# Editing a minibinder against a methyltransferase

An arginine on a β-strand of the target, a methyltransferase, is the landmark of this site: a helix and loop of the 89-residue minibinder gather around it and meet it with their backbone. All structures and outcomes here are computed rather than measured, with each effect on binding inferred from a modelled complex and an assessment of its interface.

Target sequence: MSLRILGGRAKGRPLKVPESARPSGARIRKSLFDLLQSRRPPEGSRPVVFVDLHGGSGAIGLEAASRGYRVTMVEKEGRSVKALEQNARDLDLWREVRILKGDAGALIGRLEQADIVFSDPPYEQDIPLLTEQILGSTLLAPGGMLIAQHDKRVSPPDVPGFERETRHYGSNSLSIYTAASLEPA

Starting binder: MLTGEEAIAAIKEAAENGDREAVADLLFDNLMKLPGYLVIIDADDDDGFGVGYYDEDSDDSYIFYYDYERKEFKDFDSIDDLWDFYDRR

This is the structural model for those sequences.
């Protein structure tokens, strides 16, 4: 089964998926980018910065690049980074992306501050800790959002100072975190 | 902010001096912000790091791996060659 870009300037073009990768399905990707178009569209006076912390073969990050976001992608697994790099070249999206092979948690303090952060770590038990680490750092720009994909059975954390909205897509969920209104106690 | 050629030269000098913090600062605060193609390999690793950078304005490519223990650069003609080297490490 081929995986394809759903929208933007690379719409309909294929992605090579390494045997080890498990990319997000088309339904959840479509819902994610429909949400982003509504809440944080890429068009404007400055680039909208998108960080994909678990890039895989590029299903999310290259979709974002195709739609006009400025994208940084992090991936720890070498075979996935090679596939991602090849996909970026084949799709002519290399100008819109930066590709980092490394551990997402270790790189959080170095990454460009982002309007949108996407997280889908390979181990579901890491979702609560990584979510807290991201939201506790300076990675997320003011007014930005963190979107975590996780198994529906994983309980996403409630993080002080942030509102969470969770949407279900079969066996997977998207949890969206945005800053809460700040009122003195 | 340094040009692409200047940033690469500064990164290599910092690496030779063993200044990992300066290498990271130059990678993330300078090179990442320049136009062109960029891949960074193992930026969070104590053993070494790889860079594949193409400066579209000058049409120059900088493709290398630095090994901190051996204190050696290895230069490559293509990003595919860098990957082949990295896979065999």
């Amino acid at each position: 089964m081929s995986l394809r870009i759903l929208g933007g300037r690379a719409k309909g073009r294929p992605l090579k998926v390494p045997e080890s990768a498990r990319p997000s399905g088309a339904r959840i990707r479509k819902s994610l980018f429909d949400l982003l178009q509504s809440r944080r569209p890429p068009e404007g006076s400055r680039p909208v910065v998108f960080v994909d912390l678990h890039g895989g073969s590029g299903a999310i990050g290259l979709e974002a690049a195709s739609r006009g976001y400025r994208v940084t992608m992090v991936e720890k697994e070498g075979r996935s980074v090679k596939a991602l790099e090849q996909n970026a070249r084949d799709l002519d999206l290399w100008r819109e992306v930066r590709i980092l092979k490394g551990d997402a948690g270790a790189l959080i303090g170095r990454l460009e501050q982002a309007d949108i952060v996407f997280s889908d770590p390979p181990y579901e038990q890491d979702i609560p800790l990584l979510t807290e680490q991201i939201l506790g750092s300076t990675l997320l720009a003011p007014g930005g959002m963190l979107i975590a994909q996780h198994d529906k059975r994983v309980s996403p954390p409630d993080v002080p100072g942030f509102e969470r909205e969770t949407r279900h897509y079969g066996s997977n969920s998207l949890s969206i975190y945005t800053a809460a209104s700040l009122e003195p106690a | 902010m340094l040009t692409g050629e200047e940033a690469i030269a500064a990164i290599k000098e910092a690496a030779e001096n063993g200044d990992r913090e300066a290498v990271a600062d130059l990678l993330f605060d300078n090179l990442m912000k320049l136009p062109g193609y960029l891949v960074i390999i193992d930026a969070d690793d104590d053993d070494g790091f790889g860079v594949g950078y193409y400066d579209e304005d000058s049409d120059d490519s900088y493709i290398f791996y630095y090994d901190y223990e051996r204190k050696e650069f290895k230069d490559f003609d293509s990003i595919d060659d860098l990957w082949d080297f990295y896979d065999r490490r």

That arginine is target Arg98. Beside it, the binder's first strand pairs with the backbone of target Ile99 and Lys101. Binder helix 2 lies over target Leu100 and Arg110, while helix 3 faces the target helix carrying Val81, Lys82 and Glu85. Each round edits the running best, which at first is the starting binder.

## Round 1: A43P

Binder Ala43, in the loop after the first strand, only grazes target Lys101 and Leu107. Changing it to proline is expected to help, and A43P enters the running best.

Pro43 rests against target Leu107, although binder Asp44 loses its hydrogen bond to the backbone of target Asp103 and its contact with Ala106. The ring probably offers the leucine more nonpolar surface, and may also stiffen the loop.

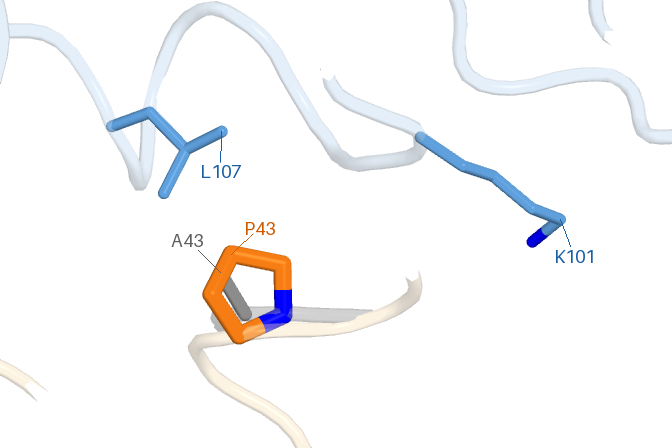
A43P near target Lys101 and Leu107, with the old side chain in gray, the new one in orange and target residues in blue. Here and below, any dashes link polar atoms that lie close in one sampled model; the text follows the consensus of the predictions, so the two can differ.

## Round 2: D80N

Asp80, on binder helix 3, sits close to the like charge of target Glu85 and forms a salt bridge with target Arg89. With a neutral asparagine here, the design is predicted to bind more weakly, so Asp80 stays.

Asn80 merely brushes target Gln86, and binder Glu56 comes off target Trp94. The salt bridge appears to be worth more than relief from the neighboring repulsion.

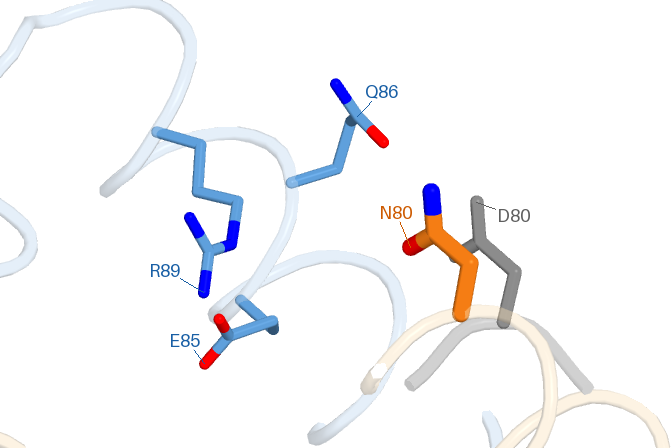
D80N with target Glu85, Gln86 and Arg89.

## Round 3: L34Y, I40D and D87Y

The backbone of binder loop residue Leu34 hydrogen-bonds to target Arg98. Ile40, in the binder's first strand, pairs with target Ile99 and Lys101 and leans on Leu100, while Asp87 on helix 3 forms a salt bridge with target Lys82. Together the edits are predicted to be severely damaging, and none is kept.

The variant cannot be placed reliably on the target, so there are no new contacts to read. A charge against Leu100, in the middle of the paired strand, is a plausible cause, but I40D is not tested alone.

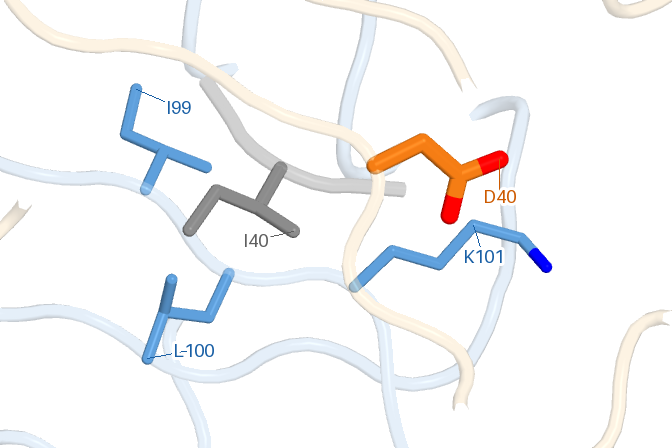
I40D with target Ile99, Leu100 and Lys101.

## Round 4: Y37W

Tyr37, on the binder's first strand, hydrogen-bonds to target Glu85 and lies against both it and Trp94. Tryptophan in its place is expected to hurt badly, and the running best keeps tyrosine.

No dependable arrangement of the complex emerges. The indole lacks tyrosine's hydroxyl and may be too broad for the space between these target residues.

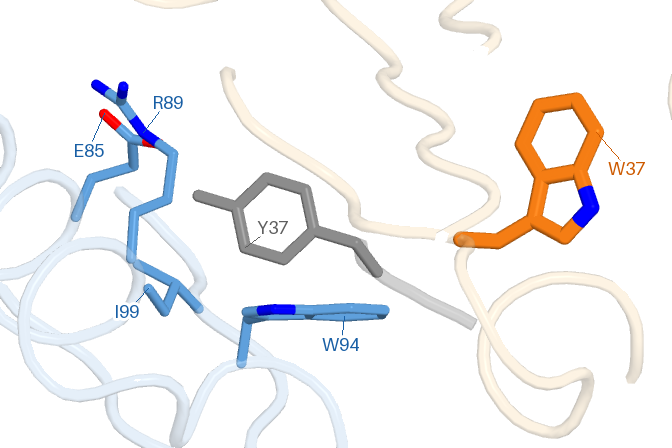
Y37W laid onto the earlier design's pose, with target Glu85, Arg89, Trp94 and Ile99.

## Round 5: W83F

On binder helix 3, Trp83 touches target Val81, Lys82 and Lys101. The phenylalanine variant is predicted to bind more tightly and becomes the running best.

Phe83 sits against target Val81, Lys82 and Glu85. Binder Asp84 gains a salt bridge to target Lys82, while binder Tyr86 loses its hydrogen bond and packing with target Lys101. The smaller ring seems to fit this helix face more closely while still covering its nonpolar atoms.

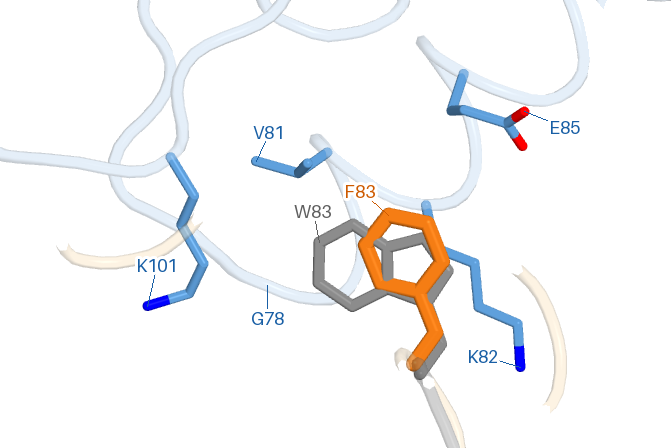
W83F with target Gly78, Val81, Lys82, Glu85 and Lys101.

## Round 6: A24L, D57E and Y86D

Ala24 on binder helix 2 just reaches target Arg110. Neither binder Asp57, in a loop, nor Tyr86, on helix 3, now has a lasting contact with the target. The combination is predicted to be advantageous, and all three edits are carried forward.

Leu24 lies along target Arg110, and Asp86 meets target Lys101 with both packing and a salt bridge. Glu57 still has no steady partner, and the binder's own Arg89 comes near the like charge of Lys101. The new packing or the new charge pair could explain the gain, but their shares cannot be separated.

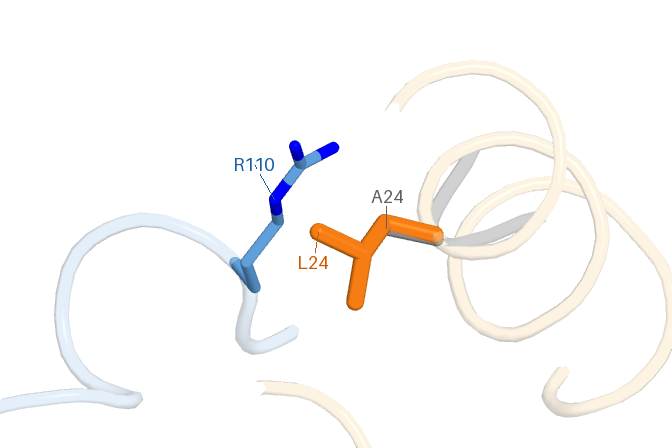
A24L with target Arg110.

## Round 7: F83D

Binder Phe83 covers target Val81, Lys82 and Glu85. An aspartate here is predicted to be very harmful, so phenylalanine remains.

Asp83 hydrogen-bonds to the backbone of target Arg79, and the binder shifts on the target. Binder Leu31 picks up target Arg98, while Met32 leaves target Leu100 and reaches Arg70. The ring probably helps seat helix 3 in a way that a short, charged side chain cannot.

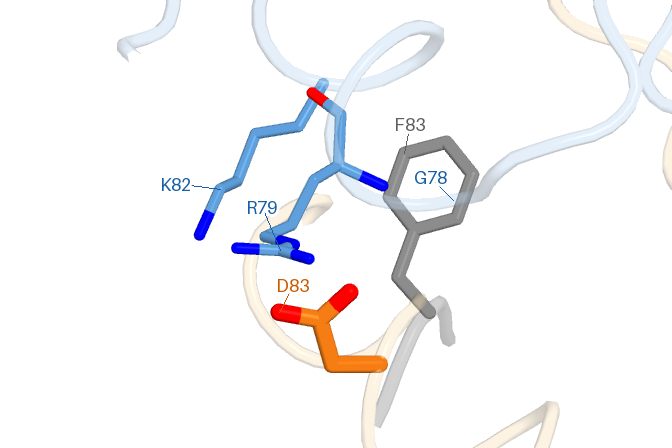
F83D with the old binder laid onto the new pose, showing target Gly78, Arg79 and Lys82.

## Round 8: L24F, V39F and F83R

Binder Leu24 touches target Arg110, Val39 in the first strand touches target Ile99, and Phe83 rests on target Val81, Lys82 and Glu85. The edited design is predicted to bind far worse and is set aside.

Phe24 still contacts Arg110, and Phe39 reaches Val81 as well as Ile99. Arg83 keeps Lys82 and forms a salt bridge with Glu85, but approaches the like charge of target Arg89. Binder Tyr37 loses packing with target Glu85 and Arg89, as does binder Ile41 with target Lys101. This disturbance along the strand may outweigh the new salt bridge, though no single edit can be blamed.

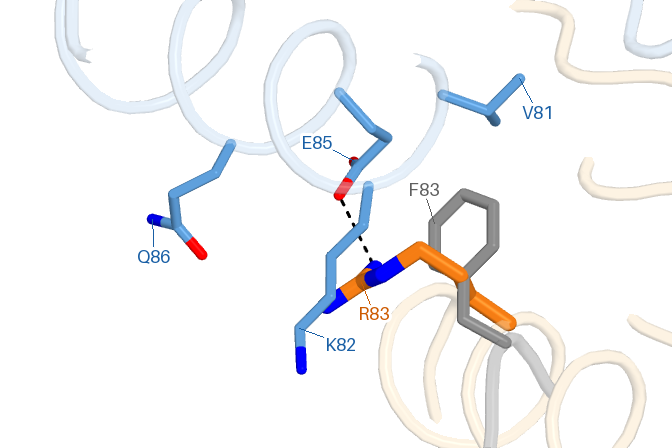
F83R with target Val81, Lys82, Glu85 and Gln86.

## Round 9: F28Y

Phe28, on binder helix 2, nestles against target Leu100 and Arg110. Adding a hydroxyl is expected to hurt, and the running best is unchanged.

Tyr28 holds on to Arg110 but loses Leu100. Its polar tip likely suits the leucine's nonpolar surroundings poorly and draws the ring away.

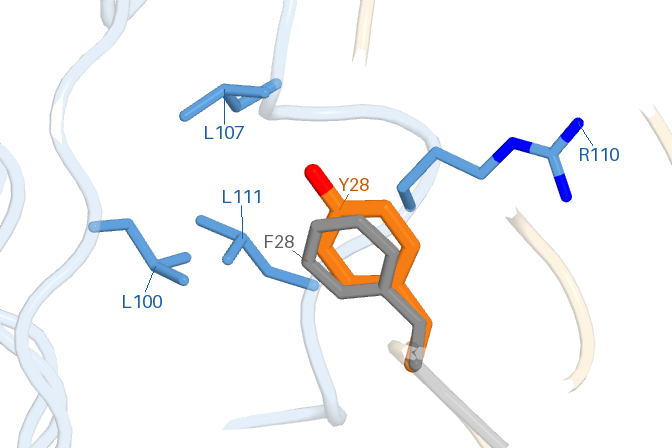
F28Y with target Leu100, Leu107, Arg110 and Leu111.

## Round 10: V39F

Binder Val39, which contacts target Ile99, now becomes phenylalanine with no accompanying edits. This variant is predicted to bind more weakly, so valine stays.

Phe39 touches target Val81, Ile99 and Lys101, yet binder Tyr37 loses contact with target Arg89. The ring may crowd the interface despite reaching more of it. The setback is smaller than in round 8, suggesting that one or both of the other edits added to the harm there.

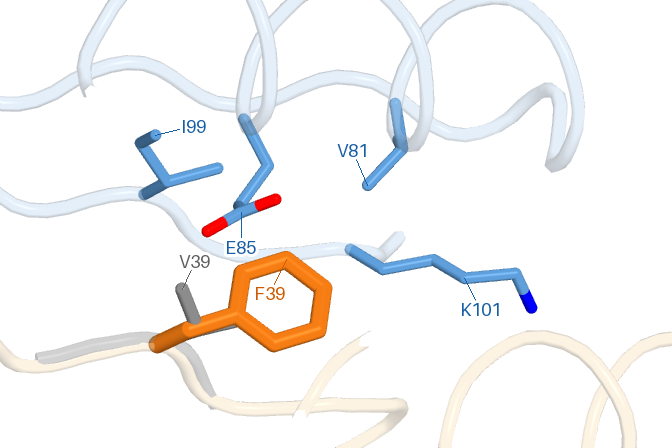
V39F with target Val81, Glu85, Ile99 and Lys101.

## Round 11: D42Y

Just past the first strand, binder Asp42 holds target Lys101 through a backbone hydrogen bond and a salt bridge. Tyrosine is predicted to be tolerated, with no clear gain, and the running best retains aspartate.

Tyr42 keeps the backbone bond and trades the salt bridge for contact with target Ala106 and Leu107. Among other adjustments, binder Asp44 pairs with target Lys76 and binder Asp87 with Lys101. The gains and losses appear to cancel.

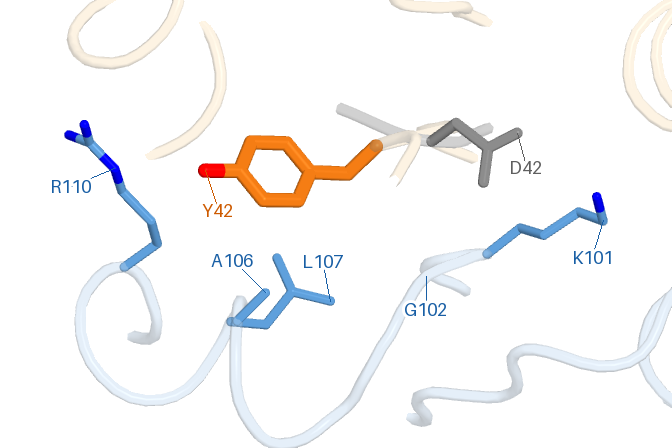
D42Y with target Lys101, Gly102, Ala106, Leu107 and Arg110.

## Round 12: V39I

This edit adds one carbon to binder Val39, which rests on target Ile99. It is predicted to be harmless but makes no real difference, and is not carried forward.

Ile39 keeps Ile99 and also touches target Glu85. The position seems to accept compact, β-branched side chains, which suit strands, more readily than an aromatic ring.

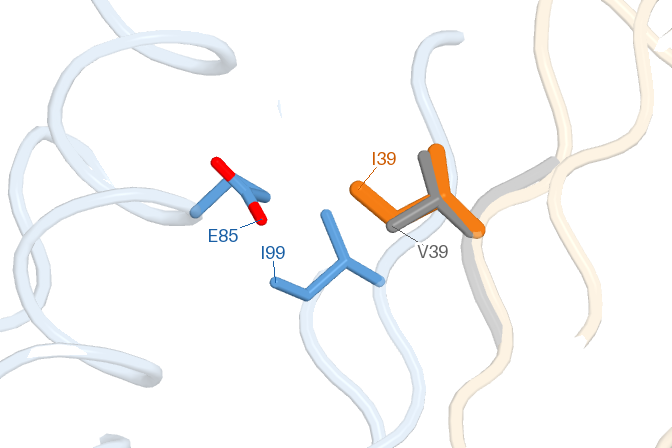
V39I with target Glu85 and Ile99.

## Round 13: M32W, P35W and P43L

Met32 on binder helix 2 lies over target Arg98 and Leu100, and its backbone hydrogen-bonds to Arg98. In the binder's loops, Pro35 skims Arg98 and Pro43 contacts target Leu107. These edits are expected to hurt greatly, and all are dropped.

Trp32 spreads over target Arg70, Val71, Glu96, Val97 and Arg98 and hydrogen-bonds to Glu112, giving up Leu100. The backbone of Trp35 bonds to Arg98, while Leu43 touches Leu100 and Leu107 and pairs with the backbone of target Lys101. These plentiful contacts do not explain the result, and none of the edits is isolated.

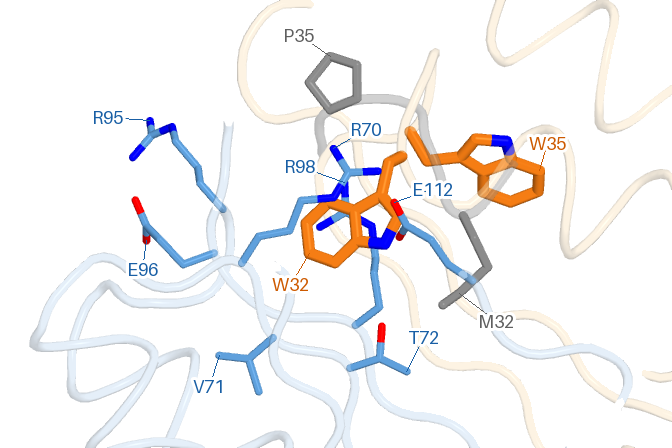
M32W and P35W with the old binder laid onto the new pose, showing target Arg70, Val71, Thr72, Arg95, Glu96, Arg98 and Glu112.

## Round 14: Y37R

In the running best, binder Tyr37 hydrogen-bonds to target Glu85 and fits among Glu85, Arg89 and Trp94. With arginine instead, the design is predicted to bind much more weakly, so tyrosine stays.

Arg37 forms a salt bridge with Glu85 and still touches Trp94 and target Arg89, but now brings a like charge to the latter. Binder Leu38 loses its backbone pairing with target Ile99, binder Tyr54 comes off Trp94, and binder Glu56 loses its salt bridge with target Arg95. Taken with Y37W, this suggests that the spot needs a neutral hydrogen-bond donor of tyrosine's shape.

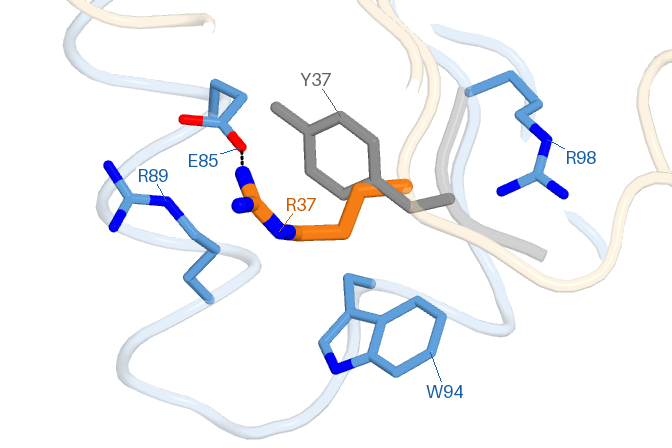
Y37R with target Glu85, Arg89, Trp94 and Arg98.

## Round 15: E56N

Binder loop residue Glu56 forms a salt bridge with target Arg95. Replacing it with asparagine is predicted to be highly damaging, and the edit is not kept.

Asn56 scarcely reaches Arg95, and binder Tyr37 loses contact with target Arg89. Shorter and uncharged, asparagine probably cannot secure this edge of the interface.

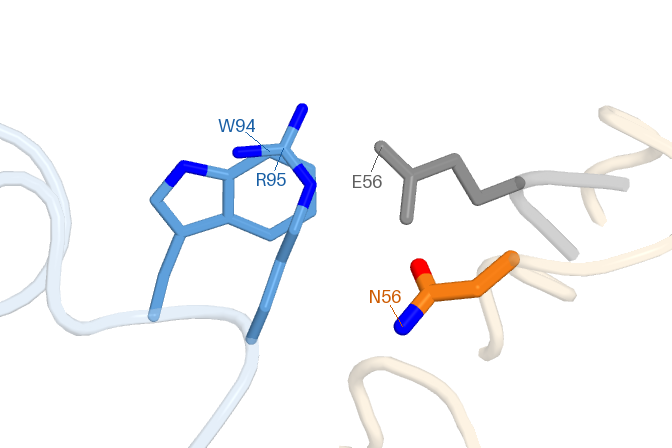
E56N with target Trp94 and Arg95.

## The final design: A24L, A43P, D57E, W83F and Y86D

The overall best is the design from round 6, which is predicted to bind far better than the starting binder. Its interface is modelled with confidence.

Final binder: MLTGEEAIAAIKEAAENGDREAVLDLLFDNLMKLPGYLVIIDPDDDDGFGVGYYDEESDDSYIFYYDYERKEFKDFDSIDDLFDFDDRR

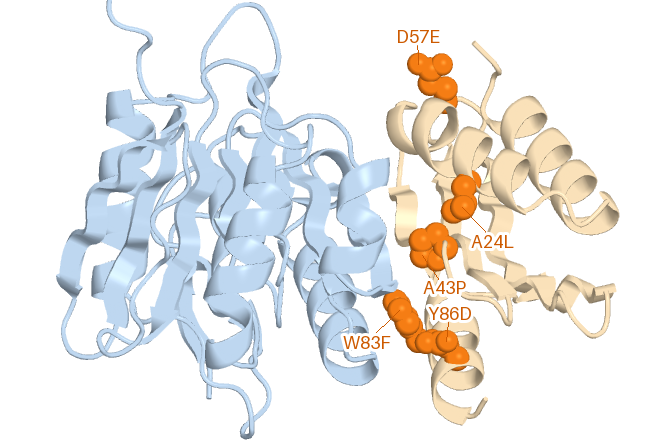
The whole final complex, with the target in pale blue, the binder in pale orange and the side chains changed by A24L, A43P, D57E, W83F and Y86D as orange spheres.

## What this target wants from a binder

The predictions favor a binder whose backbone pairs with target Ile99 and Lys101 through positions 38, 40 and 42, and meets target Arg98 through positions 32, 34 and 36. Along the binder's strand they favor tyrosine at 37 and valine or isoleucine at 39, and the best design keeps a nonpolar Ile40. Position 42 accepts aspartate or tyrosine, and proline at 43 suits target Leu107.

On the flanking binder helices, the models prefer phenylalanine at 28, against target Leu100, and at 83, against target Val81, Lys82 and Glu85. They also favor acidic side chains opposite the target's basic ones, notably binder Glu56 with target Arg95 and binder Asp80 with target Arg89. Binder Leu24 and Asp86 are supported only as part of a joint edit.

The predictions argue against neutralizing binder positions 56 or 80, putting a charge at 37 or 83, adding a hydroxyl at 28, or placing oversized rings at 37 or 39. Arginines facing target Glu85 appear only in designs expected to bind much worse, plausibly because target Arg89 sits right beside it.